Design review of a minibinder against a cupin domain

The starting design is a 65-residue minibinder with four helices and one long strand, which lies along the first strand of its target, a cupin type-2 domain-containing protein from Hyphomicrobiales. However plausible they look, the structures and binding effects described here are computed, not measured.

Target sequence: MMLRTRRLSIEPGGLVPTHSHADRPAIIYVISGEILEHNSLCSVPIVHKAGEATAEFGDLQHWWENKGTVPVVLISSDLVPVEMMKDPMAKMP

Starting design: SSFEEEFFNGKVREDGEIVIKVSDKVVDKFLDAAKNKDFEEVLKLVEEQDPNAAKEIEEMLKANN

Backbone model:
Amino acid sequence: MMLRTRRLSIEPGGLVPTHSHADRPAIIYVISGEILEHNSLCSVPIVHKAGEATAEFGDLQHWWENKGTVPVVLISSDLVPVEMMKDPMAKMP
Amino acid sequence: SSFEEEFFNGKVREDGEIVIKVSDKVVDKFLDAAKNKDFEEVLKLVEEQDPNAAKEIEEMLKANN
Repeated sequence: MMLRTRRLSIEPGGLVPTHSHADRPAIIYVISGEILEHNSLCSVPIVHKAGEATAEFGDLQHWWENKGTVPVVLISSDLVPVEMMKDPMAKMP
Repeated sequence: SSFEEEFFNGKVREDGEIVIKVSDKVVDKFLDAAKNKDFEEVLKLVEEQDPNAAKEIEEMLKANN
């Protein structure tokens, strides 16, 4: 098992496509900006603001967008199975 | 890379990445820290495993704002 930590930048209008963390548990920490999470359980998006951490687990599908006017910068720390490190879907936050 | 462009609309970039191999005991501690939304505990876990990796993560947090 790998523990991976990434710094990601999401420009205004940036999108993270629908994905889940079923095999890749994560914690996301927002450094700056605000990112919207849309998930299949909620009709209202969840706002993640600078200084906040959120846990990402299980089969819940979600997608993310930056609807603001400034870049969103965040840290993603996740557990990645070694075999998944080659999977294109492992590029998701 | 064209891969990031294909999966993202060209507006998501990775500015840094650190990967460490961890034991099952560390996996359990990470899951507990993540459930509690405790990013500081995650940093402590990384420092215990690889102090240089932890230092790089601290620089990610400080850079740029």

Binder residues Lys11 to Val22 pair through backbone hydrogen bonds with the target stretch from Glu11 back to Met1. On one side, the binder's first helix rests on target Pro88, Met89, Lys91 and Met92. On the other, binder Phe30, Leu31, Ala34, Phe39 and Leu61 cover a largely hydrophobic face that includes target Ile27, Tyr29, Phe57, Ile75 and Leu79.

Each candidate is a set of binder edits made to the current lead, initially this design. Edits carry forward only when the candidate is predicted to bind better.

Glu14→Trp/Val19→Ile/Leu31→Ala leaves predicted binding unchanged. On the strand, Trp14 keeps the glutamate's contacts with target Arg6 and Leu8 and reaches target Arg7, Ser76, Pro93 and the Lys91 backbone, while Ile19 loses target Met85. In the second helix, the short Ala31 gives up target Pro25, Phe57 and Leu79. Gains and losses may cancel.

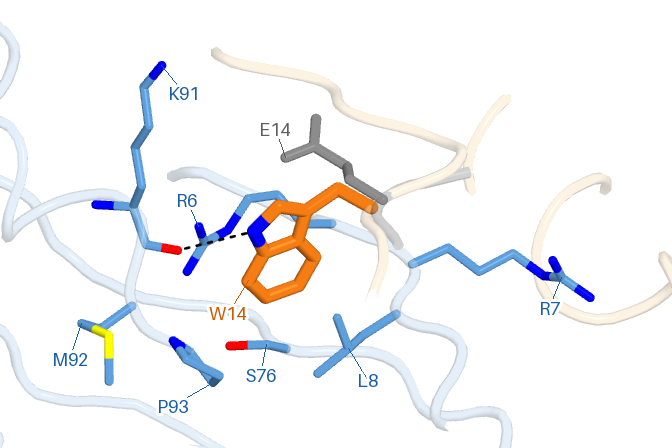
Binder Glu14→Trp, with the old side chain gray, the new one orange, and target residues including Arg6, Leu8 and Pro93 blue. In every panel, a dashed line is a polar contact in that particular model; the discussion ignores those that don't recur across predictions.

Here is what Phe3→Tyr/Lys21→Pro/Phe39→Met does to the binder: it keeps computed affinity about level. Tyr3 in the first helix retains target Lys91 but loses Pro88, and Pro21 touches target Met2 as the lysine did. In the third helix, Met39 lets go of target Ile75 but still covers Ile27 and Tyr29, suggesting that this patch does not require an aromatic partner.

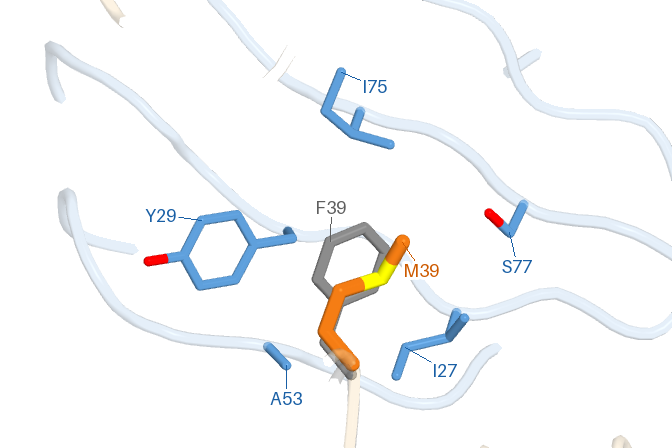
Binder Phe39→Met beside target Ile27, Tyr29 and Ile75.

After Glu4→Asp/Glu17→Asp/Asn65→Asp, the binder is expected to hold the target about as tightly as the current lead does. Asp4 preserves the first helix's salt bridge to target Lys91. The shorter Asp17 on the strand keeps target Arg6 but no longer reaches Arg4, and the binder's last residue has no stable contact in either form.

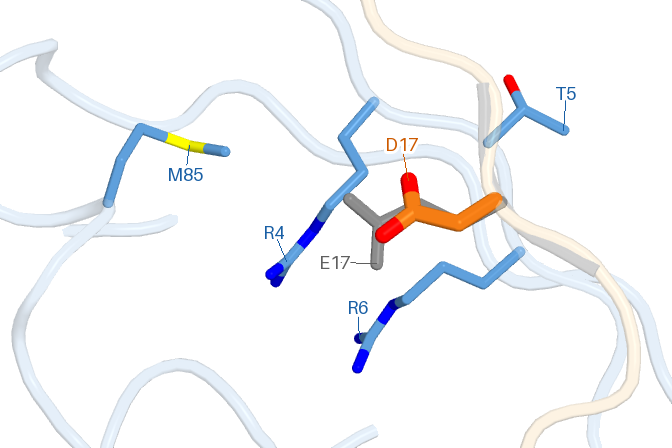
Binder Glu17→Asp with target Arg4 and Arg6.

Spanning the strand and second helix, Glu17→Met/Val19→Glu/Ala34→Leu leaves modelled binding as it is. Met17 still lies against target Arg4 and Arg6, while Glu19 loses target Met2. Leu34 trades target Phe57 for Pro25, Ala26, Ile27 and Ala55, so there appears to be room for a larger hydrophobic group, though binder Ile20 and Ile57 lose their packing on the target's first strand.

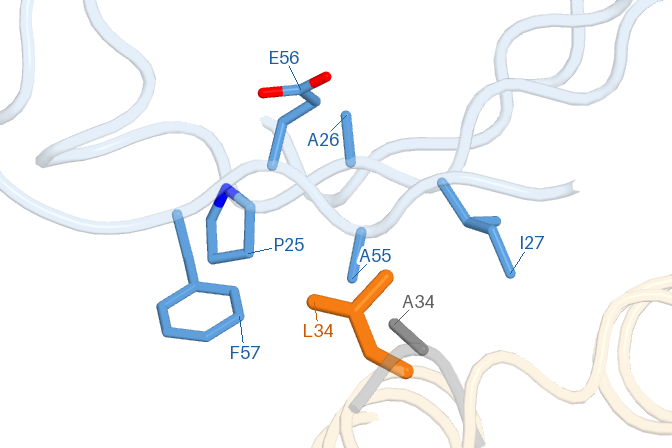
Binder Ala34→Leu among target Pro25, Ile27, Ala55 and Phe57.

Ser2→Asn/Asp15→Thr/Ile18→Val strengthens predicted binding, and all three edits pass into the current lead. In mid-strand, Asp15 has a salt bridge to target Arg7 and a hydrogen bond to target Ser9. Thr15 exchanges these for hydrogen bonds to that arginine's side chain and backbone, keeping the strand pairing. Val18 preserves the backbone bond to target Thr5, and binder position 2 stays off the interface. Threonine's new bonds and its preference for strands offer a plausible explanation, but no edit is tested alone.

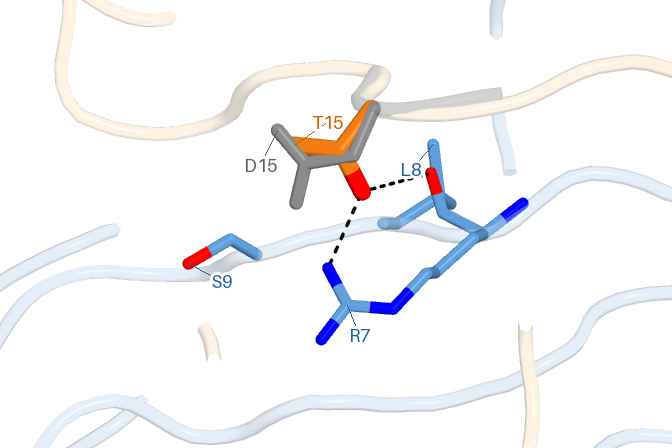
Binder Asp15→Thr opposite target Arg7, Leu8 and Ser9.

The computed effect of Asn9→Pro/Glu14→Gln/Leu31→Arg is to keep affinity where it is. Binder loop position 9 has no lasting contact before or after. Gln14 lies against target Arg6 and Leu8 as the glutamate does, so the negative charge seems dispensable. Arg31 keeps target Leu79 but drops Pro25.

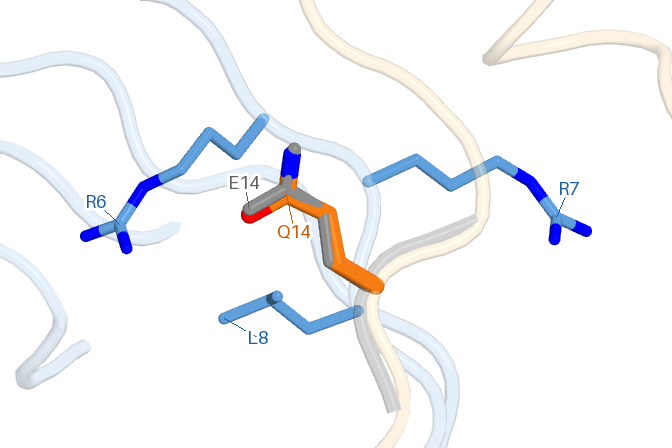
Binder Glu14→Gln next to target Arg6, Arg7 and Leu8.

With Lys11→Gln/Val19→Met/Leu61→Phe, the binder's predicted hold is about as tight as the current lead's. In the loop before the strand, Gln11 loses both packing and a backbone bond with target Glu11, retaining only target Gly14. Met19 keeps the valine's partners, and Phe61 in the fourth helix adds target Ile75 to Tyr29 and Ile31. Extra hydrophobic contact may offset the looser loop.

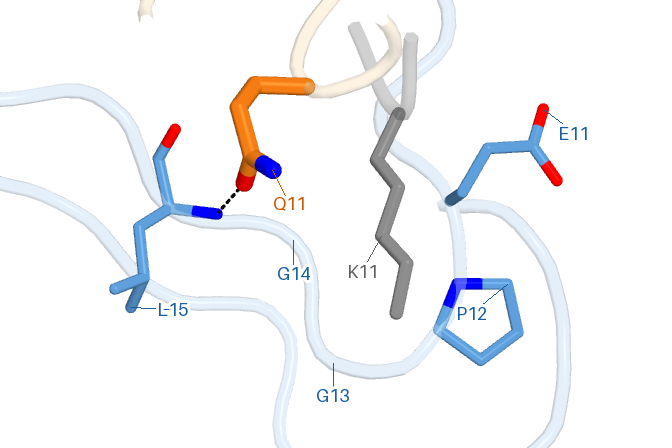
Binder Lys11→Gln near target Glu11, Gly13 and Gly14.

Altering the strand and tail, Val12→Ala/Val19→Leu/Ala63→Gln leaves expected binding much the same. Ala12 still touches target Ile10, and Leu19 still covers target Met2, Arg4 and Met85. Gln63 adds packing and a side-chain hydrogen bond to target Arg7, without evident benefit in this combination.

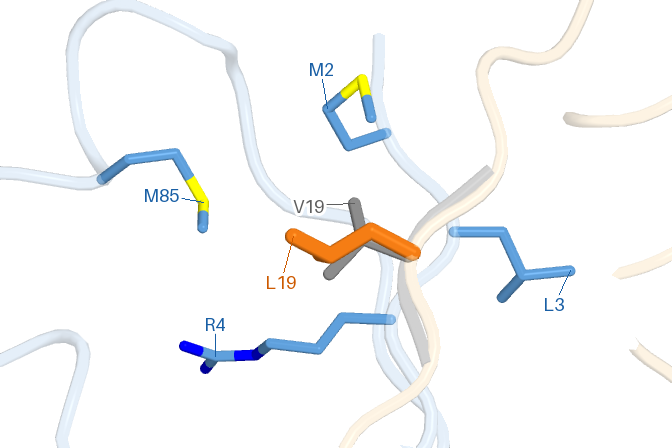
Binder Val19→Leu with target Met2, Arg4 and Met85.

Val12→Ile/Lys37→Arg/Phe39→Tyr makes no clear difference to predicted binding. Each side chain keeps its old partners and gains another: Ile12 reaches target Val16, Arg37 in the loop after the second helix reaches target Thr54, and Tyr39 hydrogen-bonds to target Ser77. The contacts do not explain why this fuller interface fares no better.

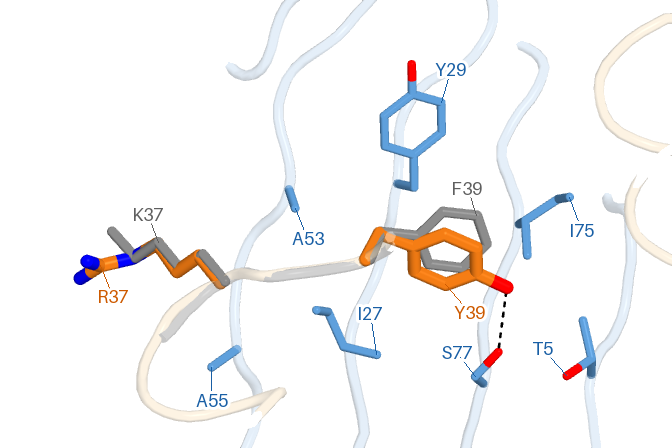
Binder Phe39→Tyr and Lys37→Arg with target Ile27, Tyr29, Ala53 and Ser77.

As for Glu14→Lys/Val46→Ile/Ala63→Ser, it keeps modelled affinity unchanged. Lys14 rests on target Arg6 and Leu8 despite the reversed charge, again suggesting that charge matters little there. Ile46 in the third helix settles against target Leu3, which the valine only grazes. Ser63 bonds to target Arg7 through its side chain, where the alanine uses its backbone.

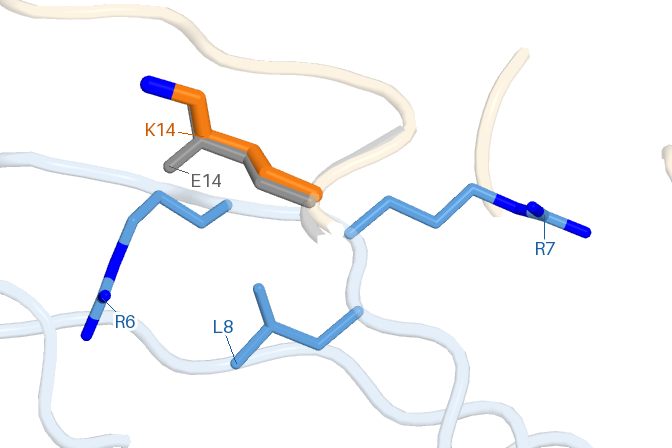
Binder Glu14→Lys beside target Arg6, Arg7 and Leu8.

After Phe8→Leu/Glu14→Gln/Phe39→Met, the binder is predicted to grip about as firmly as the current lead. In the loop after the first helix, the smaller Leu8 keeps target Pro17 but loses Val16 and Met92. Gln14 retains its neighbours, Met39 again gives up target Ile75, and binder Ala34 gains target Ile27. Both rings seem replaceable by other hydrophobic groups.

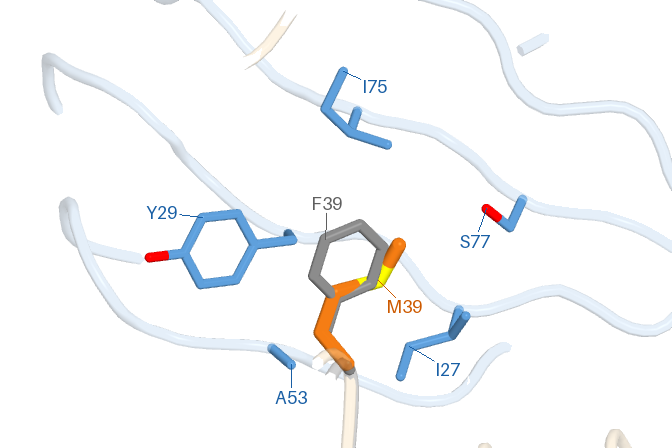
Binder Phe39→Met facing target Ile27, Tyr29 and Ile75.

Reaching from the first loop to the tail, Phe8→Leu/Phe39→Met/Asn64→Pro strengthens computed binding, and this candidate becomes the current lead. Leu8 and Met39 shed the same contacts as in the previous candidate. Where Asn64 only brushes target Arg7, Pro64 accepts a hydrogen bond from it through its backbone, and binder Asn65 now bonds to target Ser32 and lies against target Val73. The comparison points to the proline, whose restricted backbone may hold the tail against the target, although it is never tested without the other two edits.

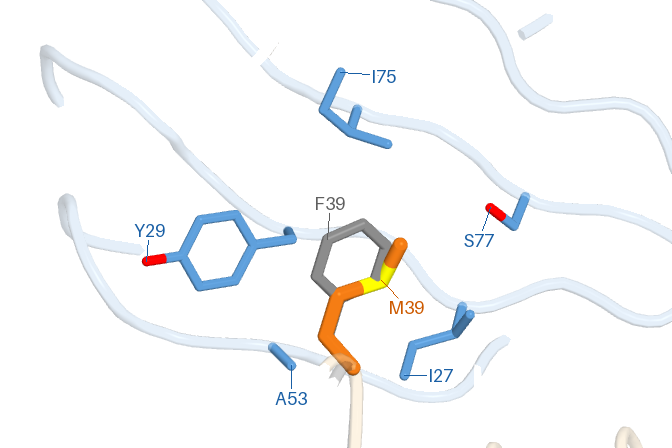
Binder Phe39→Met with target Ile27, Tyr29, Ile75 and Ser77.

Gly16→Glu/Lys37→Tyr/Asn65→Tyr weakens predicted binding. On the strand, Glu16 keeps the backbone pairing with target Arg7. Tyr37 spreads from target Ala53 onto Thr54 and Ala55, while Tyr65 stays against target Ser32 and Val73 but lacks the asparagine's hydrogen bond. Binder Leu31 and Ala34 both lose target Phe57, and Ala34 also loses target Ile27. A displaced second helix or the missing tail bond could account for the decline.

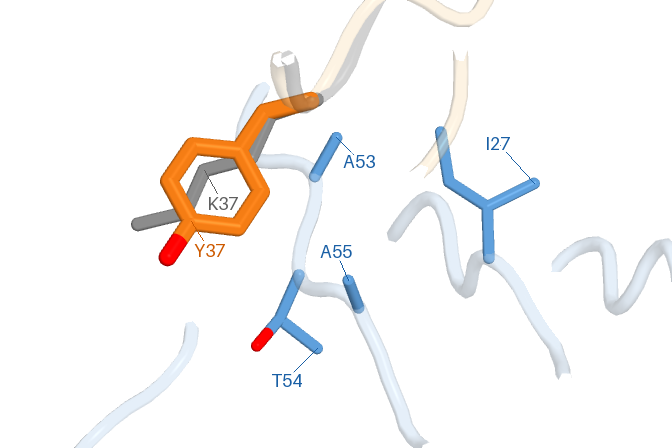
Binder Lys37→Tyr alongside target Ala53, Thr54 and Ala55.

Here is what Leu8→Phe/Glu14→Met/Lys35→Ile does: it keeps expected affinity unchanged. The restored Phe8 regains target Met92 alongside Pro17, Met14 keeps target Arg6 and Leu8, and Ile35 in the second helix meets target Phe57 as the lysine does. This supports the view that Leu8 is not the source of the earlier gain.

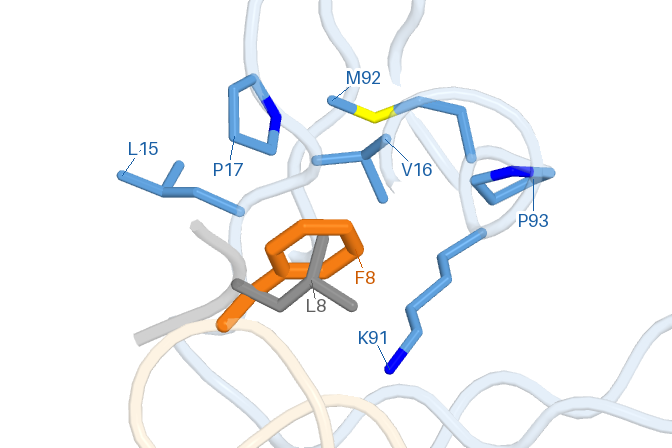
Binder Leu8→Phe near target Val16, Pro17 and Met92.

After Asn9→Pro/Lys11→Gly/Ala33→Ile, the binder is modelled as holding the target more loosely than the current lead does. Pro9 removes a hydrogen bond to the backbone of target Gly13, a bond already absent when this edit was tolerated earlier. Gly11 keeps its backbone pairing but has no side chain to lay against target Glu11, Gly13 and Gly14. Binder position 33 stays out of contact. A less well seated loop is a possible cause, even though binder Gly10 gains a backbone bond to target Leu15.

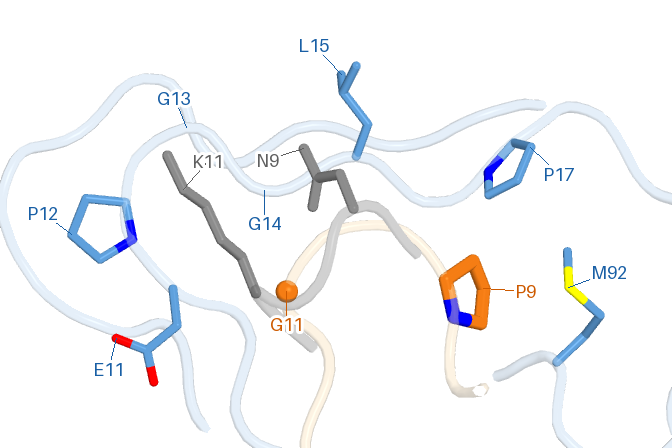
Binder Lys11→Gly and Asn9→Pro with target Glu11, Gly13, Gly14 and Leu15.

In the binder's N-terminal region, Phe7→Tyr/Lys11→Glu/Thr15→Ile weakens computed binding. Either ring at position 7 only skims target Pro17. The new glutamate loses packing on target Glu11 and Gly13 but bonds to the backbone of target Leu15. Ile15 keeps the strand pairing and touches target Arg7 and Ser9, yet lacks the hydroxyl for threonine's additional bonds. Since both residues favor strands, the result hints that those bonds matter, though the loop's reversed charge may also contribute.

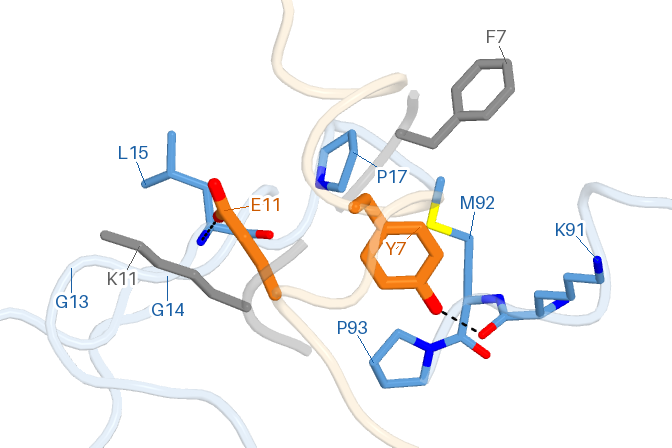
Binder Lys11→Glu and Phe7→Tyr with target Gly14, Leu15, Pro17 and Met92.

Val18→Thr/Ala34→Ser/Val46→Ser leaves predicted binding about the same. Thr18 maintains the backbone bond to target Thr5, Ser34 fits against target Ile27 and Phe57 as alanine does, and Ser46 remains at the fringe near target Leu3. Small, uncharged polar groups appear acceptable at all three sites.

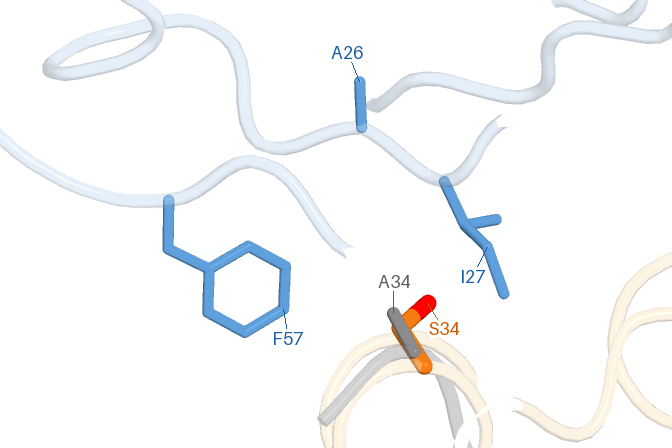
Binder Ala34→Ser beside target Ala26, Ile27 and Phe57.

The effect of Ala33→Asp/Ala34→Glu/Ala63→Val is to lower predicted affinity sharply. Glu34 loses target Ile27 and Phe57, and Asp33, like the alanine, makes no stable contact. Nearby, binder Leu31 comes off target Phe57 and binder Lys37 off target Ala53. In the tail, Val63 loses the backbone bond to target Arg7, while binder Lys62 gains one. Because leucine and serine are tolerated at position 34, a charge facing the hydrophobic patch is a likely cause, but the other edits may share responsibility.

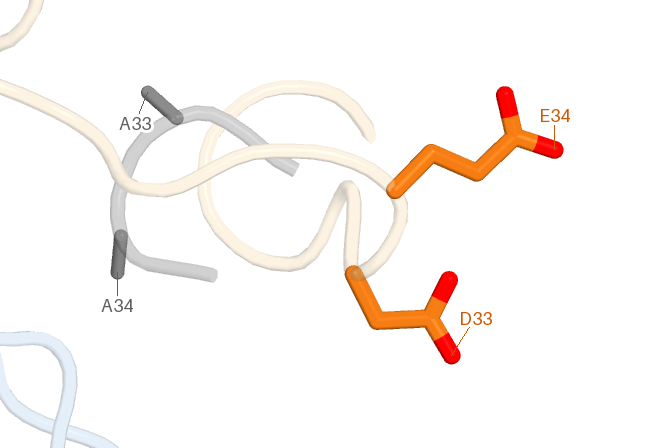
Binder Ala34→Glu and Ala33→Asp, with the old binder laid onto the new pose and no target residue near enough to draw.

After Val12→Tyr/Glu17→Val/Ile57→Thr, the binder's expected hold is looser than the current lead's. Tyr12 extends beyond target Ile10 to Leu8, Pro93 and the Lys91 backbone, and Val17 keeps target Arg4 and Arg6. In the fourth helix, Thr57 scarcely reaches target Thr5, on which the isoleucine rests. Binder Met60 shifts from target Ile75 toward Thr5 and Arg6, and binder Leu61 loses target Tyr29. Disturbed packing of this helix may outweigh the tyrosine's added contacts, or the bulky ring may carry a cost of its own.

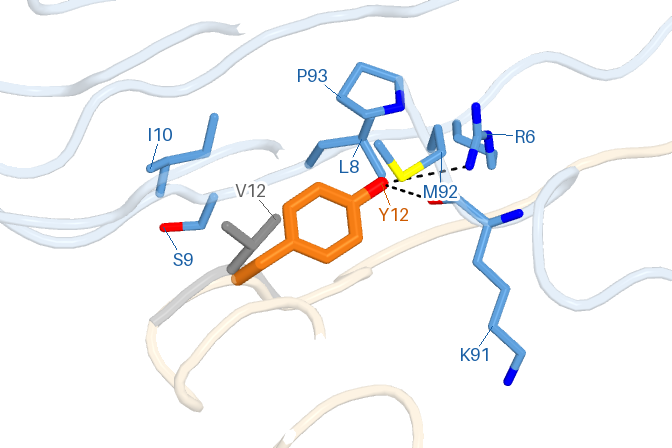
Binder Val12→Tyr among target Leu8, Ile10, Lys91 and Pro93.

The best design overall carries Ser2→Asn/Asp15→Thr/Ile18→Val together with Phe8→Leu/Phe39→Met/Asn64→Pro. It is predicted to bind better than the starting design, and its interface is modelled with confidence.

Final design: SNFEEEFLNGKVRETGEVVIKVSDKVVDKFLDAAKNKDMEEVLKLVEEQDPNAAKEIEEMLKAPN

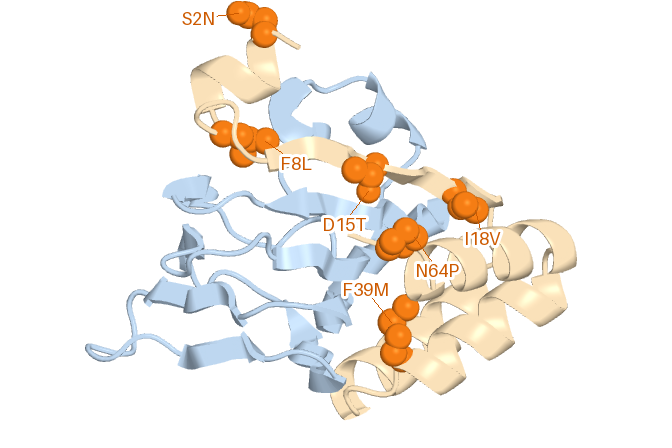
The whole final complex, with the target pale blue, the binder pale orange and side chains that differ from the start as orange spheres.

The predictions favor a binder that pairs a strand with the target's first eleven residues and covers the adjoining hydrophobic face with helices. On that strand, they favor threonine at binder position 15, where a hydroxyl can bond to target Arg7. Binder positions 14 and 19 accept varied side chains, probably because the backbone does much of the work. In the tail, they favor Pro64 followed by Asn65, which together engage target Arg7, Ser32 and Val73.

Across the face formed by target Ile27, Tyr29, Phe57 and Leu79, the favored design keeps hydrophobic residues at binder positions 30, 31, 39 and 61, with methionine, phenylalanine or tyrosine all acceptable at 39, and an uncharged residue at 34. The strongest warning is against acidic residues at binder positions 33 and 34. The predictions also argue against stripping the side chain from binder position 11, removing the hydroxyl at 15, placing tyrosines at 37 and 65, or putting a small polar residue at 57. Each of these is inferred from grouped edits, and throughout, a larger side chain that touches more of the target is no guarantee of stronger predicted binding.